# A nanobody against a plasmid stabilization protein

The target is a plasmid stabilization protein from Gammaproteobacteria.

Target sequence: MQIRYEKKLLKDIKKLNNDKLKQKLKTIFELFETQNTMETIQNIKKLKSHENYYRLKISDYRLGFHYQNNIITIIRILHRKDIYKKFP

Starting nanobody, numbered sequentially along its chain: QVQLVESGGGSVQAGGSLRLSCAASGYTIDERIMAWFRQAPGKGDERVAVILPVLGATNYADSVKGRFTISQDNAKNTVYLQMNSLKPEDTALYYCASSDVTALTGEVDNWGQGTQVTVSS

Co-folded model of the target and the binder:
């Protein structure tokens, strides 16, 4: 898979005060590139209201992304209380 | 004023190595998504490596995985591309870019003039 990042993601990451979460994000982003399919990635849910949009659960946070044609675009990392309002 | 200045290009034989540098000014690299692109003769642009400096996360095109390494030095506000086991098909103009790279148009804020890499057999 080819990975892309949105600028909003950078602002979300800078607001995080949790080094353990940041290390998990680094690992996840590098893992996405090594995968051939979304089927090998756990804790993912597809959004019903938006085609090709997904979220990944990471403790109390959700990683919002788009996946189509072997391209994954990472858009947001938000607390679970905020993701439904601000993503997509 | 934002600038990206590439250096380190040149000519090498196949199997050789080169290290490219991209020095940024006008912003800190951890505020950006940083990438290396290349343009070979008669071909479109290829994104070869990406780094997200705020995390240190790195990503590579399949054509360069295991041979190229992108890295950063925040103190020098610089990203690097270490190119090992070079092949003639790696011959291209290499340039760095900042900002969102999900599209080549409208989302790349800044790119440099590039540095030529030529790999002979």
């Amino acid at each position: 898979m080819q990975i892309r990042y949105e600028k909003k993601l950078l602002k979300d990451i800078k607001k995080l005060n949790n080094d353990k979460l940041k290390q998990k994000l680094k690992t996840i982003f590098e893992l996405f590139e090594t995968q051939n399919t979304m089927e090998t990635i756990q804790n993912i849910k597809k959004l019903k209201s938006h085609e090709n949009y997904y979220r990944l659960k990471i403790s109390d946070y959700r990683l919002g992304f788009h996946y189509q044609n072997n391209i994954i675009t990472i858009i947001r990392i938000l607390h679970r209380k905020d993701i439904y309002k601000k993503f997509p | 004023q934002v600038q990206l200045v590439e250096s380190g290009g040149g000519s090498v034989q196949a199997g050789g190595s080169l290290r490219l540098s991209c020095a940024a000014s006008g912003y800190t690299i951890d505020e950006r998504i940083m990438a290396w692109f290349r343009q070979a003769p008669g071909k479109g642009d290829e994104r070869v490596a990406v780094i997200l400096p705020v995390l240190g996360a790195t990503n590579y095109a399949d054509s360069v995985k295991g041979r190229f390494t992108i890295s950063q030095d925040n103190a020098k506000n610089t990203v690097y591309l270490q190119m090992n086991s070079l092949k003639p098909e790696d011959t291209a103009l290499y340039y760095c870019a900042s900002s969102d790279v999900t599209a080549l148009t409208g989302e790349v804020d800044n790119w440099g003039q590039g540095t030529q890499v030529t790999v002979s057999s």

All structures and changes in binding described here come from computation, not from experiment.

## CDR2 and CDR3 on the helix and strand

Q: The starting nanobody is the first reference. Its T58, in CDR2, makes a backbone hydrogen bond to target E30, while its L104, in CDR3, has no steady contact. What do T58K and L104P do together?

A: Predicted affinity increases, and this mutant becomes the reference. The pose shifts: P104 rests against target R4, and K58 keeps the backbone bond despite lying near the positive target K26. Binder V101 gains a backbone hydrogen bond with target Y5, and binder R47 a salt bridge with target E33. Proline may stiffen CDR3 in a useful shape, though either mutation could be responsible.

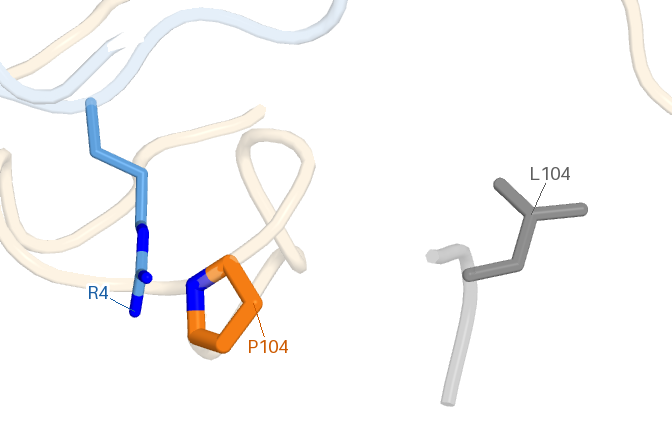
L104P beside target R4, with the old binder laid onto the new pose, the old side chain gray, the new one orange and target residues blue. In every panel, a dashed line is a polar contact in that particular model; the description keeps to bonds found in a majority of the models.

Q: In CDR2, L55 lies against target K22, L25, K26 and F29, and A57 against target K26. How does L55F with A57G fare?

A: Predicted affinity decreases sharply. F55 keeps those partners and adds target I13, while G57 only grazes target K26 and E30. Binder I33 and L52 both lose target Y5, so the larger ring may displace its neighbors.

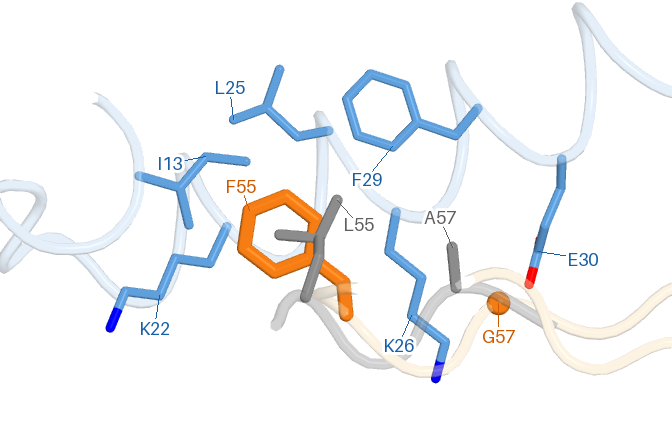
L55F and A57G with target I13, K22, L25, K26, F29 and E30.

Q: In CDR3, T102 brushes target residues R4 to K7, and T105 brushes target Q2. What follows from T102V and T105Y?

A: The result is a decrease in predicted affinity. V102 has no steady partner, and Y105 hardly reaches target R4. Binder V101 loses its backbone bond with target Y5, which suggests that the changes unsettle CDR3 along the target's strand.

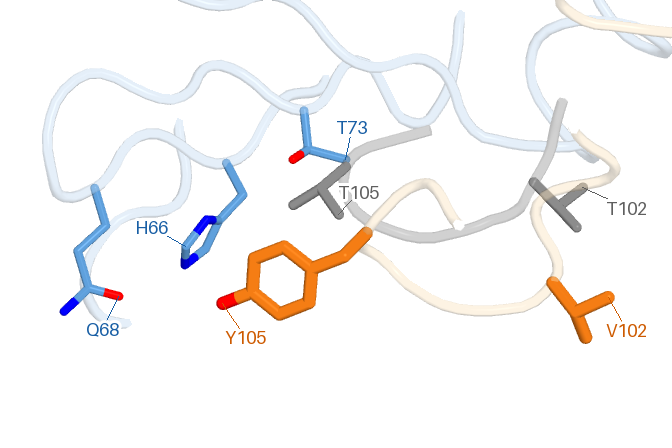
T102V and T105Y with target H66, Q68 and T73, the old binder laid onto the new pose.

Q: Binder K58 bonds through its backbone to target E30 and sits near target K26. D109, in CDR3, has no steady contact. What happens with K58T and D109E?

A: Predicted affinity decreases. T58 keeps the backbone bond, E109 stays clear of the target, and binder L52 loses target F29. Removing a like charge near K26 might seem helpful, but the pair brings no benefit, and the mutated residues' contacts do not show why.

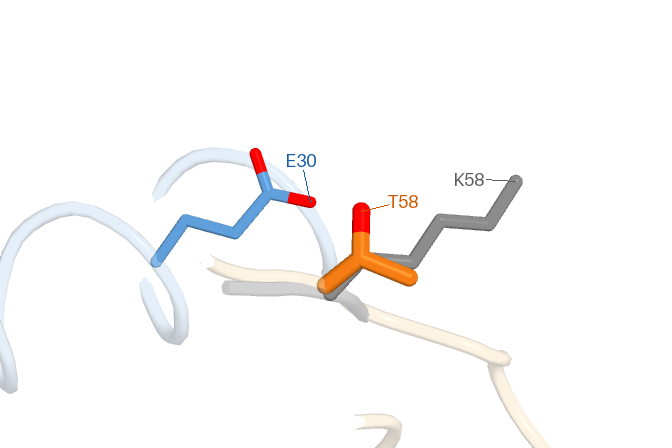
K58T beside target E30.

## Around the helical surface

Q: E31, in CDR1, lightly touches target L10 and K14, and G56, in CDR2, lightly touches target K26 and E30. What is the effect of E31Q with G56E?

A: This mutant has decreased predicted affinity. Q31 makes no steady contact, E56 remains marginal, and binder D30 loses its salt bridge with target K14. Removing a negative charge near K14 may hurt, as may replacing a flexible glycine with an acid near target E30.

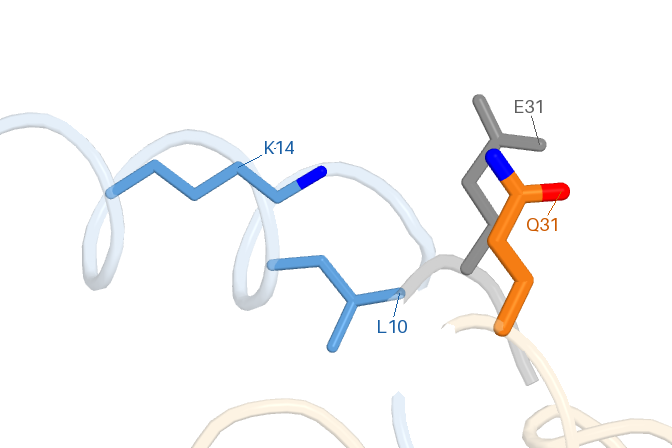
E31Q with target L10 and K14.

Q: Binder L55 contacts target K22, L25, K26 and F29, and binder P104 contacts target R4. What if they become L55W and P104E?

A: Predicted affinity decreases steeply. No reliable pose emerges, so the new contacts are unknown. Tryptophan may be too bulky for the leucine's site, and glutamate gives up proline's rigidity, but the two effects cannot be separated.

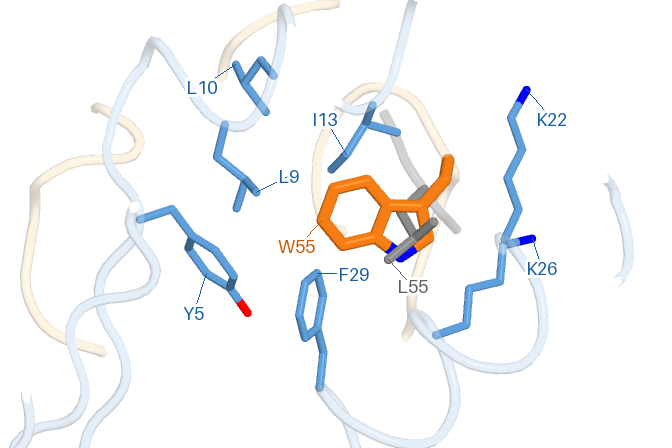
L55W with target Y5, L9, L10, I13, K22, K26 and F29.

Q: Binder A57 touches target K26, and binder K58 bonds through its backbone to target E30. How do A57S and K58A affect binding?

A: There is a large decrease in predicted affinity. S57 hydrogen-bonds to the backbone of target K26 and touches target E30, and A58 retains the backbone bond. However, binder L52 loses target F29 and binder I33 loses target Y5. The new polar contact may come at the expense of this hydrophobic packing.

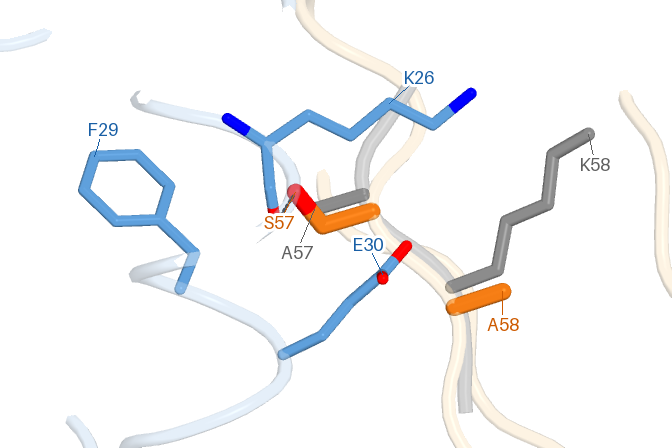
A57S and K58A with target K26, F29 and E30.

Q: D100, in CDR3, forms a salt bridge with target K7. What does D100L do alone?

A: It decreases predicted affinity. L100 still lies against K7 but cannot pair with its charge, and binder V101 no longer packs against target Y5. An acid appears to suit this lysine better than a hydrocarbon does.

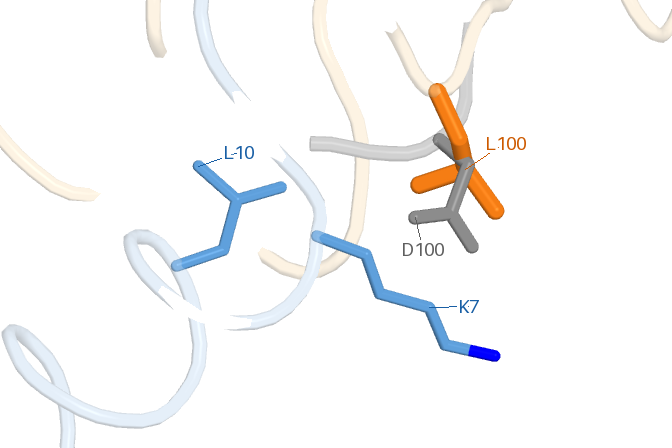
D100L with target K7 and L10, the old binder laid onto the new pose.

Q: V54, in CDR2, sits against target I13 and K14, while binder T105 just reaches target Q2. What comes of V54I and T105S?

A: Predicted affinity is essentially unchanged, and the reference stays. I54 adds target L10 and S105 settles against target Q2, but binder D30 loses its salt bridge with target K14. Both substitutions are conservative, and their gains and losses may cancel.

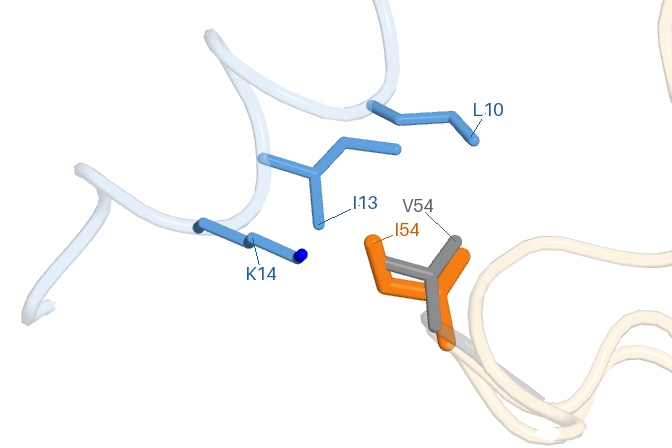
V54I with target L10, I13 and K14.

## The strand and its neighboring helices

Q: In CDR3, A103 skims target R4 and P104 packs against it. How does A103R with P104L compare with the reference?

A: Predicted affinity decreases, and the pose moves. R103 finds no steady partner, and L104 only brushes target H66. The proline's contact with R4 is gone, and an arginine introduced near that target arginine may also be repelled.

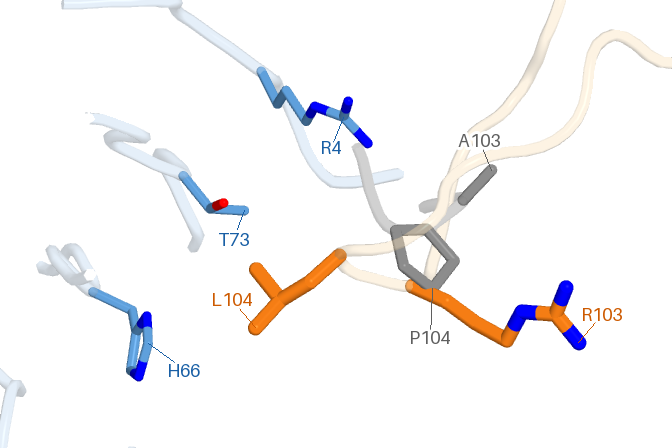
A103R and P104L with target R4, H66 and T73, the old binder laid onto the new pose.

Q: I33, in CDR1, packs against target Y5, while binder D109 has no steady contact. What do I33T and D109E yield?

A: Predicted affinity increases, and both mutations pass into the new reference. Neither T33 nor E109 steadily touches the target. Instead, binder P53 takes up target Y5, binder L52 reaches target I3, and binder E31 meets target L10, although binder D30 loses target K14. The smaller threonine may let CDR2 settle differently, but I33T is not tested alone.

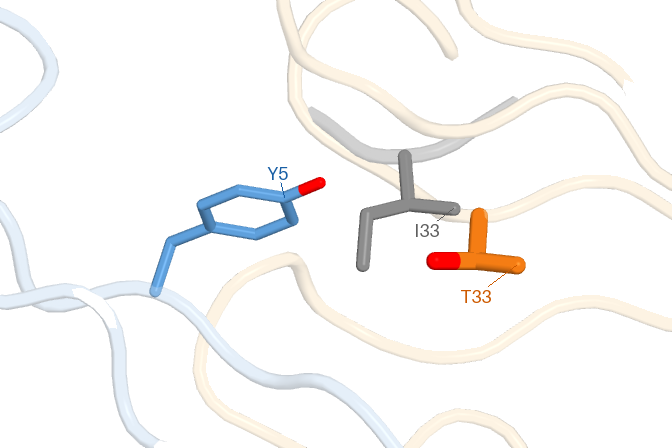
I33T beside target Y5.

Q: In CDR2, L52 contacts target I3, F29 and E33. Binder N59 hydrogen-bonds to target E33 and the E30 backbone, and touches target T34. What happens with L52F and N59Y?

A: Predicted affinity decreases markedly. F52 exchanges the leucine's partners for target Y5, which binder P53 loses. Y59 bonds to the backbone of target F29 and E30, but only packs against E33. Two aromatic rings probably crowd a surface that fits smaller residues.

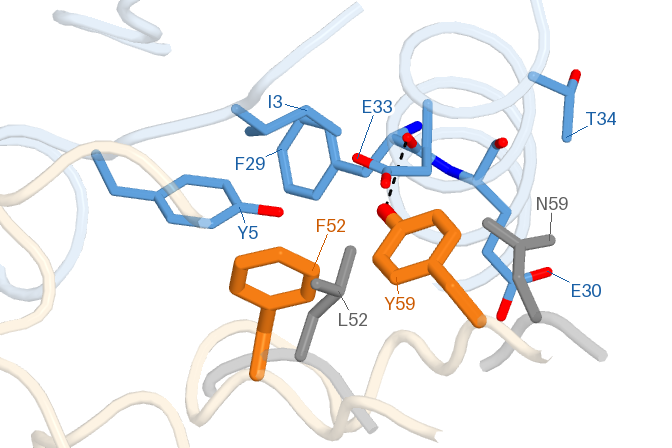
N59Y and L52F with target I3, Y5, F29, E30, E33 and T34.

Q: Binder A57 now rests against target E30. What does the single mutation A57R do?

A: It causes a large decrease in predicted affinity. R57 gains a salt bridge with target E33, a hydrogen bond to target Y5 and contact with target F29. Yet the pose shifts, binder R47 loses its own bridge with E33, and binder L52 and P53 lose target I3 and Y5, respectively. The long side chain seems to win its contacts by displacing existing ones.

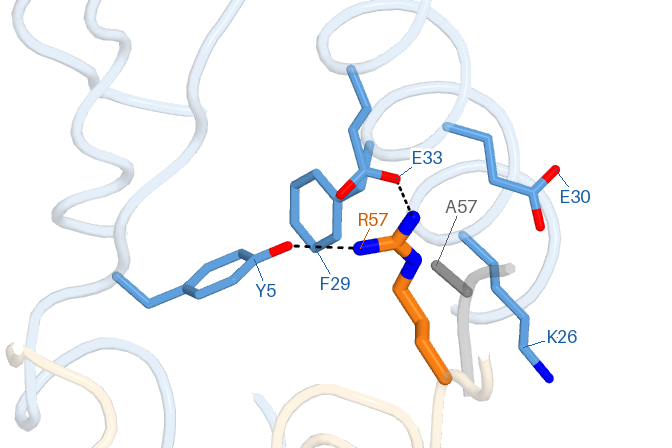
A57R with target Y5, K26, F29, E30 and E33.

## The hydrophobic patch and the strand edge

Q: Binder L55 sits among target I13, K22, L25, K26 and F29, and binder N59 hydrogen-bonds to target E30 and E33. What is the result of L55N with N59S?

A: Predicted affinity decreases greatly, and the complex has no dependable pose. Asparagine puts a polar amide in a site formed by hydrophobic residues and the hydrocarbon stems of lysines. Serine may also be too short to maintain N59's bonds.

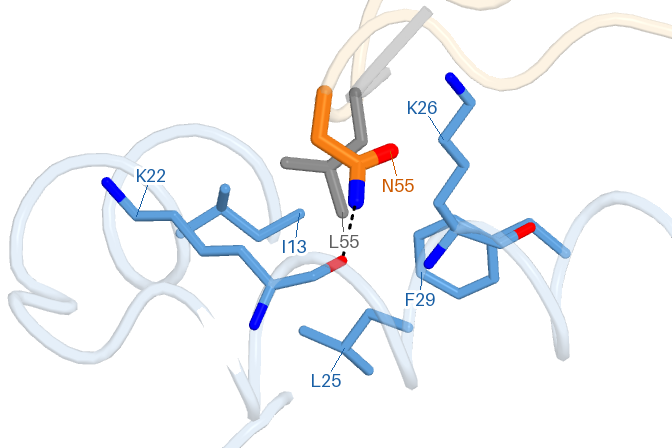
L55N with target I13, K22, L25, K26 and F29.

Q: Binder L55 fills that same patch, while binder T105 packs against target I3 and makes hydrogen bonds to its backbone. How do L55V and T105N fare?

A: Again predicted affinity decreases sharply. V55 retains target I13, K26 and F29 but loses K22 and L25. N105 keeps one bond to target I3 and adds one to target E33, but the backbone-to-backbone bond disappears. Valine probably underfills the patch, and the weaker strand pairing may add to the cost.

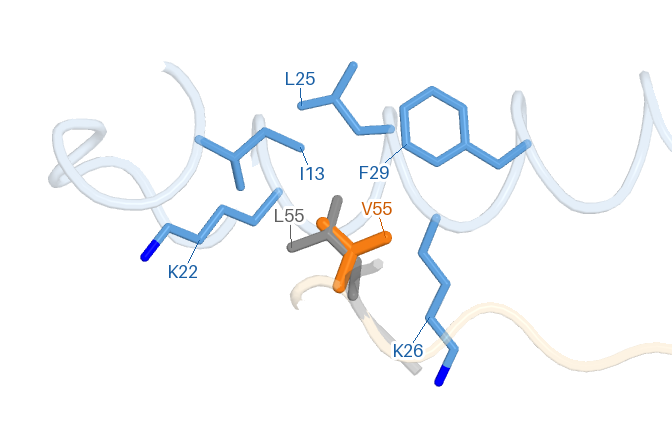
L55V with target I13, K22, L25, K26 and F29.

Q: Binder P104 nestles against target Q2, R4 and I71, next to T105 and its bonds to target I3. What do P104Y and T105I do?

A: The decrease in predicted affinity is large. Y104 keeps only target Q2, and I105 has no steady contact. Isoleucine lacks threonine's hydroxyl, and the backbone pairing is lost as well, suggesting that these bulkier residues pull CDR3 off the strand.

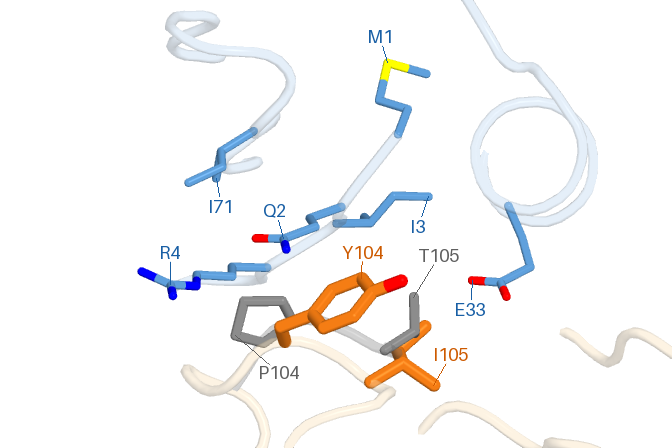
P104Y and T105I with target M1, Q2, I3, R4, E33 and I71.

## CDR2 beside target F29 and E30

Q: The methyl group of binder A57 touches target E30. What is the effect of A57G alone?

A: Predicted affinity increases, making this mutant the reference. G57 only grazes target K26 and E30, and binder L52 loses target I3, so added contacts do not explain the gain. Glycine may ease the loop's backbone or its fit against the helix. This also points to L55F as the liability in the earlier pairing with A57G, although the reference was different then.

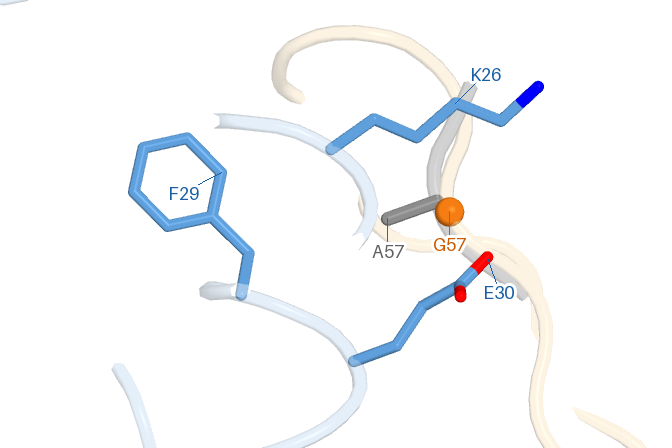
A57G with target K26, F29 and E30.

Q: Binder L52 lies against target F29 and E33, and binder A103 lightly touches target I3 and R4. What follows from L52H and A103P?

A: Predicted affinity decreases by a wide margin. H52 contacts target I3 and Y5 and hydrogen-bonds to target E33, but leaves F29. P103 only brushes target E6. Binder K58 and N59 lose their hydrogen bonds to target E30, so the ring at 52 may lever CDR2 away from the helix, though the proline could also contribute.

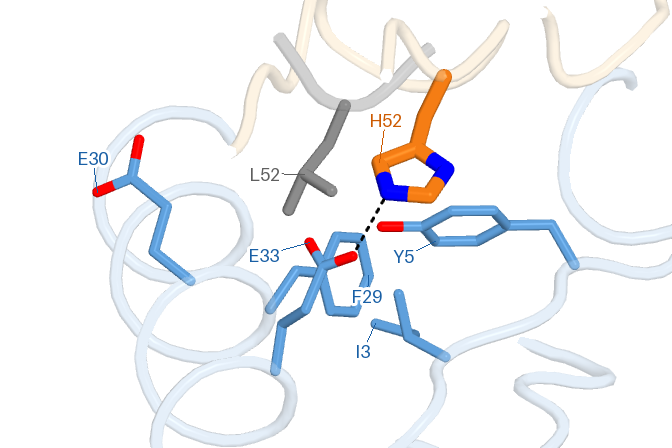
L52H with target I3, Y5, F29, E30 and E33.

## What the target wants from a binder

The best design carries I33T, A57G, T58K, L104P and D109E. Its modelled interface is confident, and its predicted affinity is far above that of the starting nanobody.

Final sequence: QVQLVESGGGSVQAGGSLRLSCAASGYTIDERTMAWFRQAPGKGDERVAVILPVLGGKNYADSVKGRFTISQDNAKNTVYLQMNSLKPEDTALYYCASSDVTAPTGEVENWGQGTQVTVSS

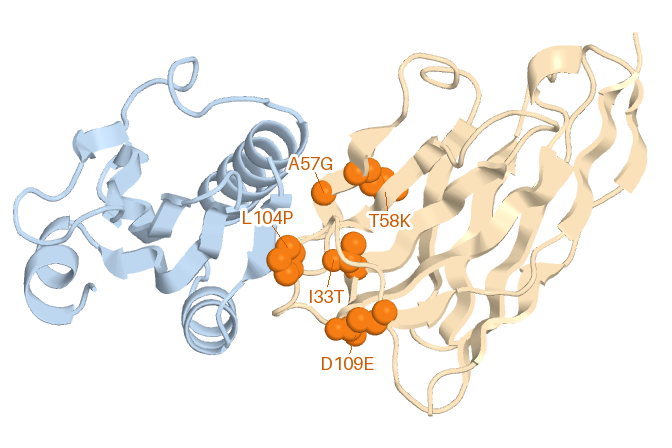
The final complex, with the target pale blue, the binder pale orange and side chains that differ from the start as orange spheres.

The predictions favor medium-sized aliphatic residues in CDR2. Binder L55 fills the patch of target I13, K22, L25, K26 and F29, and every mutant that makes it larger, smaller or polar has much lower predicted affinity, although each carries a second mutation. Binder L52, P53 and V54 together cover target Y5, L10, I13 and F29. Position 57 does best as glycine, while the backbone of K58 and the amide of N59 supply hydrogen bonds around target E30 and E33.

Along the target's strand from Q2 to Y5, the predictions favor a CDR3 that bonds through its backbone at V101, T102, T105 and G106, with proline at 104 and a small hydroxyl side chain at 105. They also favor complementary charges: binder R47 against target E33, and acids near target K7, whose salt bridge comes from binder E31 in the final model.

The changes to avoid, by these predictions, are aromatic rings at binder positions 52 and 55, a long side chain at 57, leucine in place of D100, and bulky residues at 104 and 105. A new hydrogen bond or salt bridge offers little when it displaces the packing and strand pairing already there.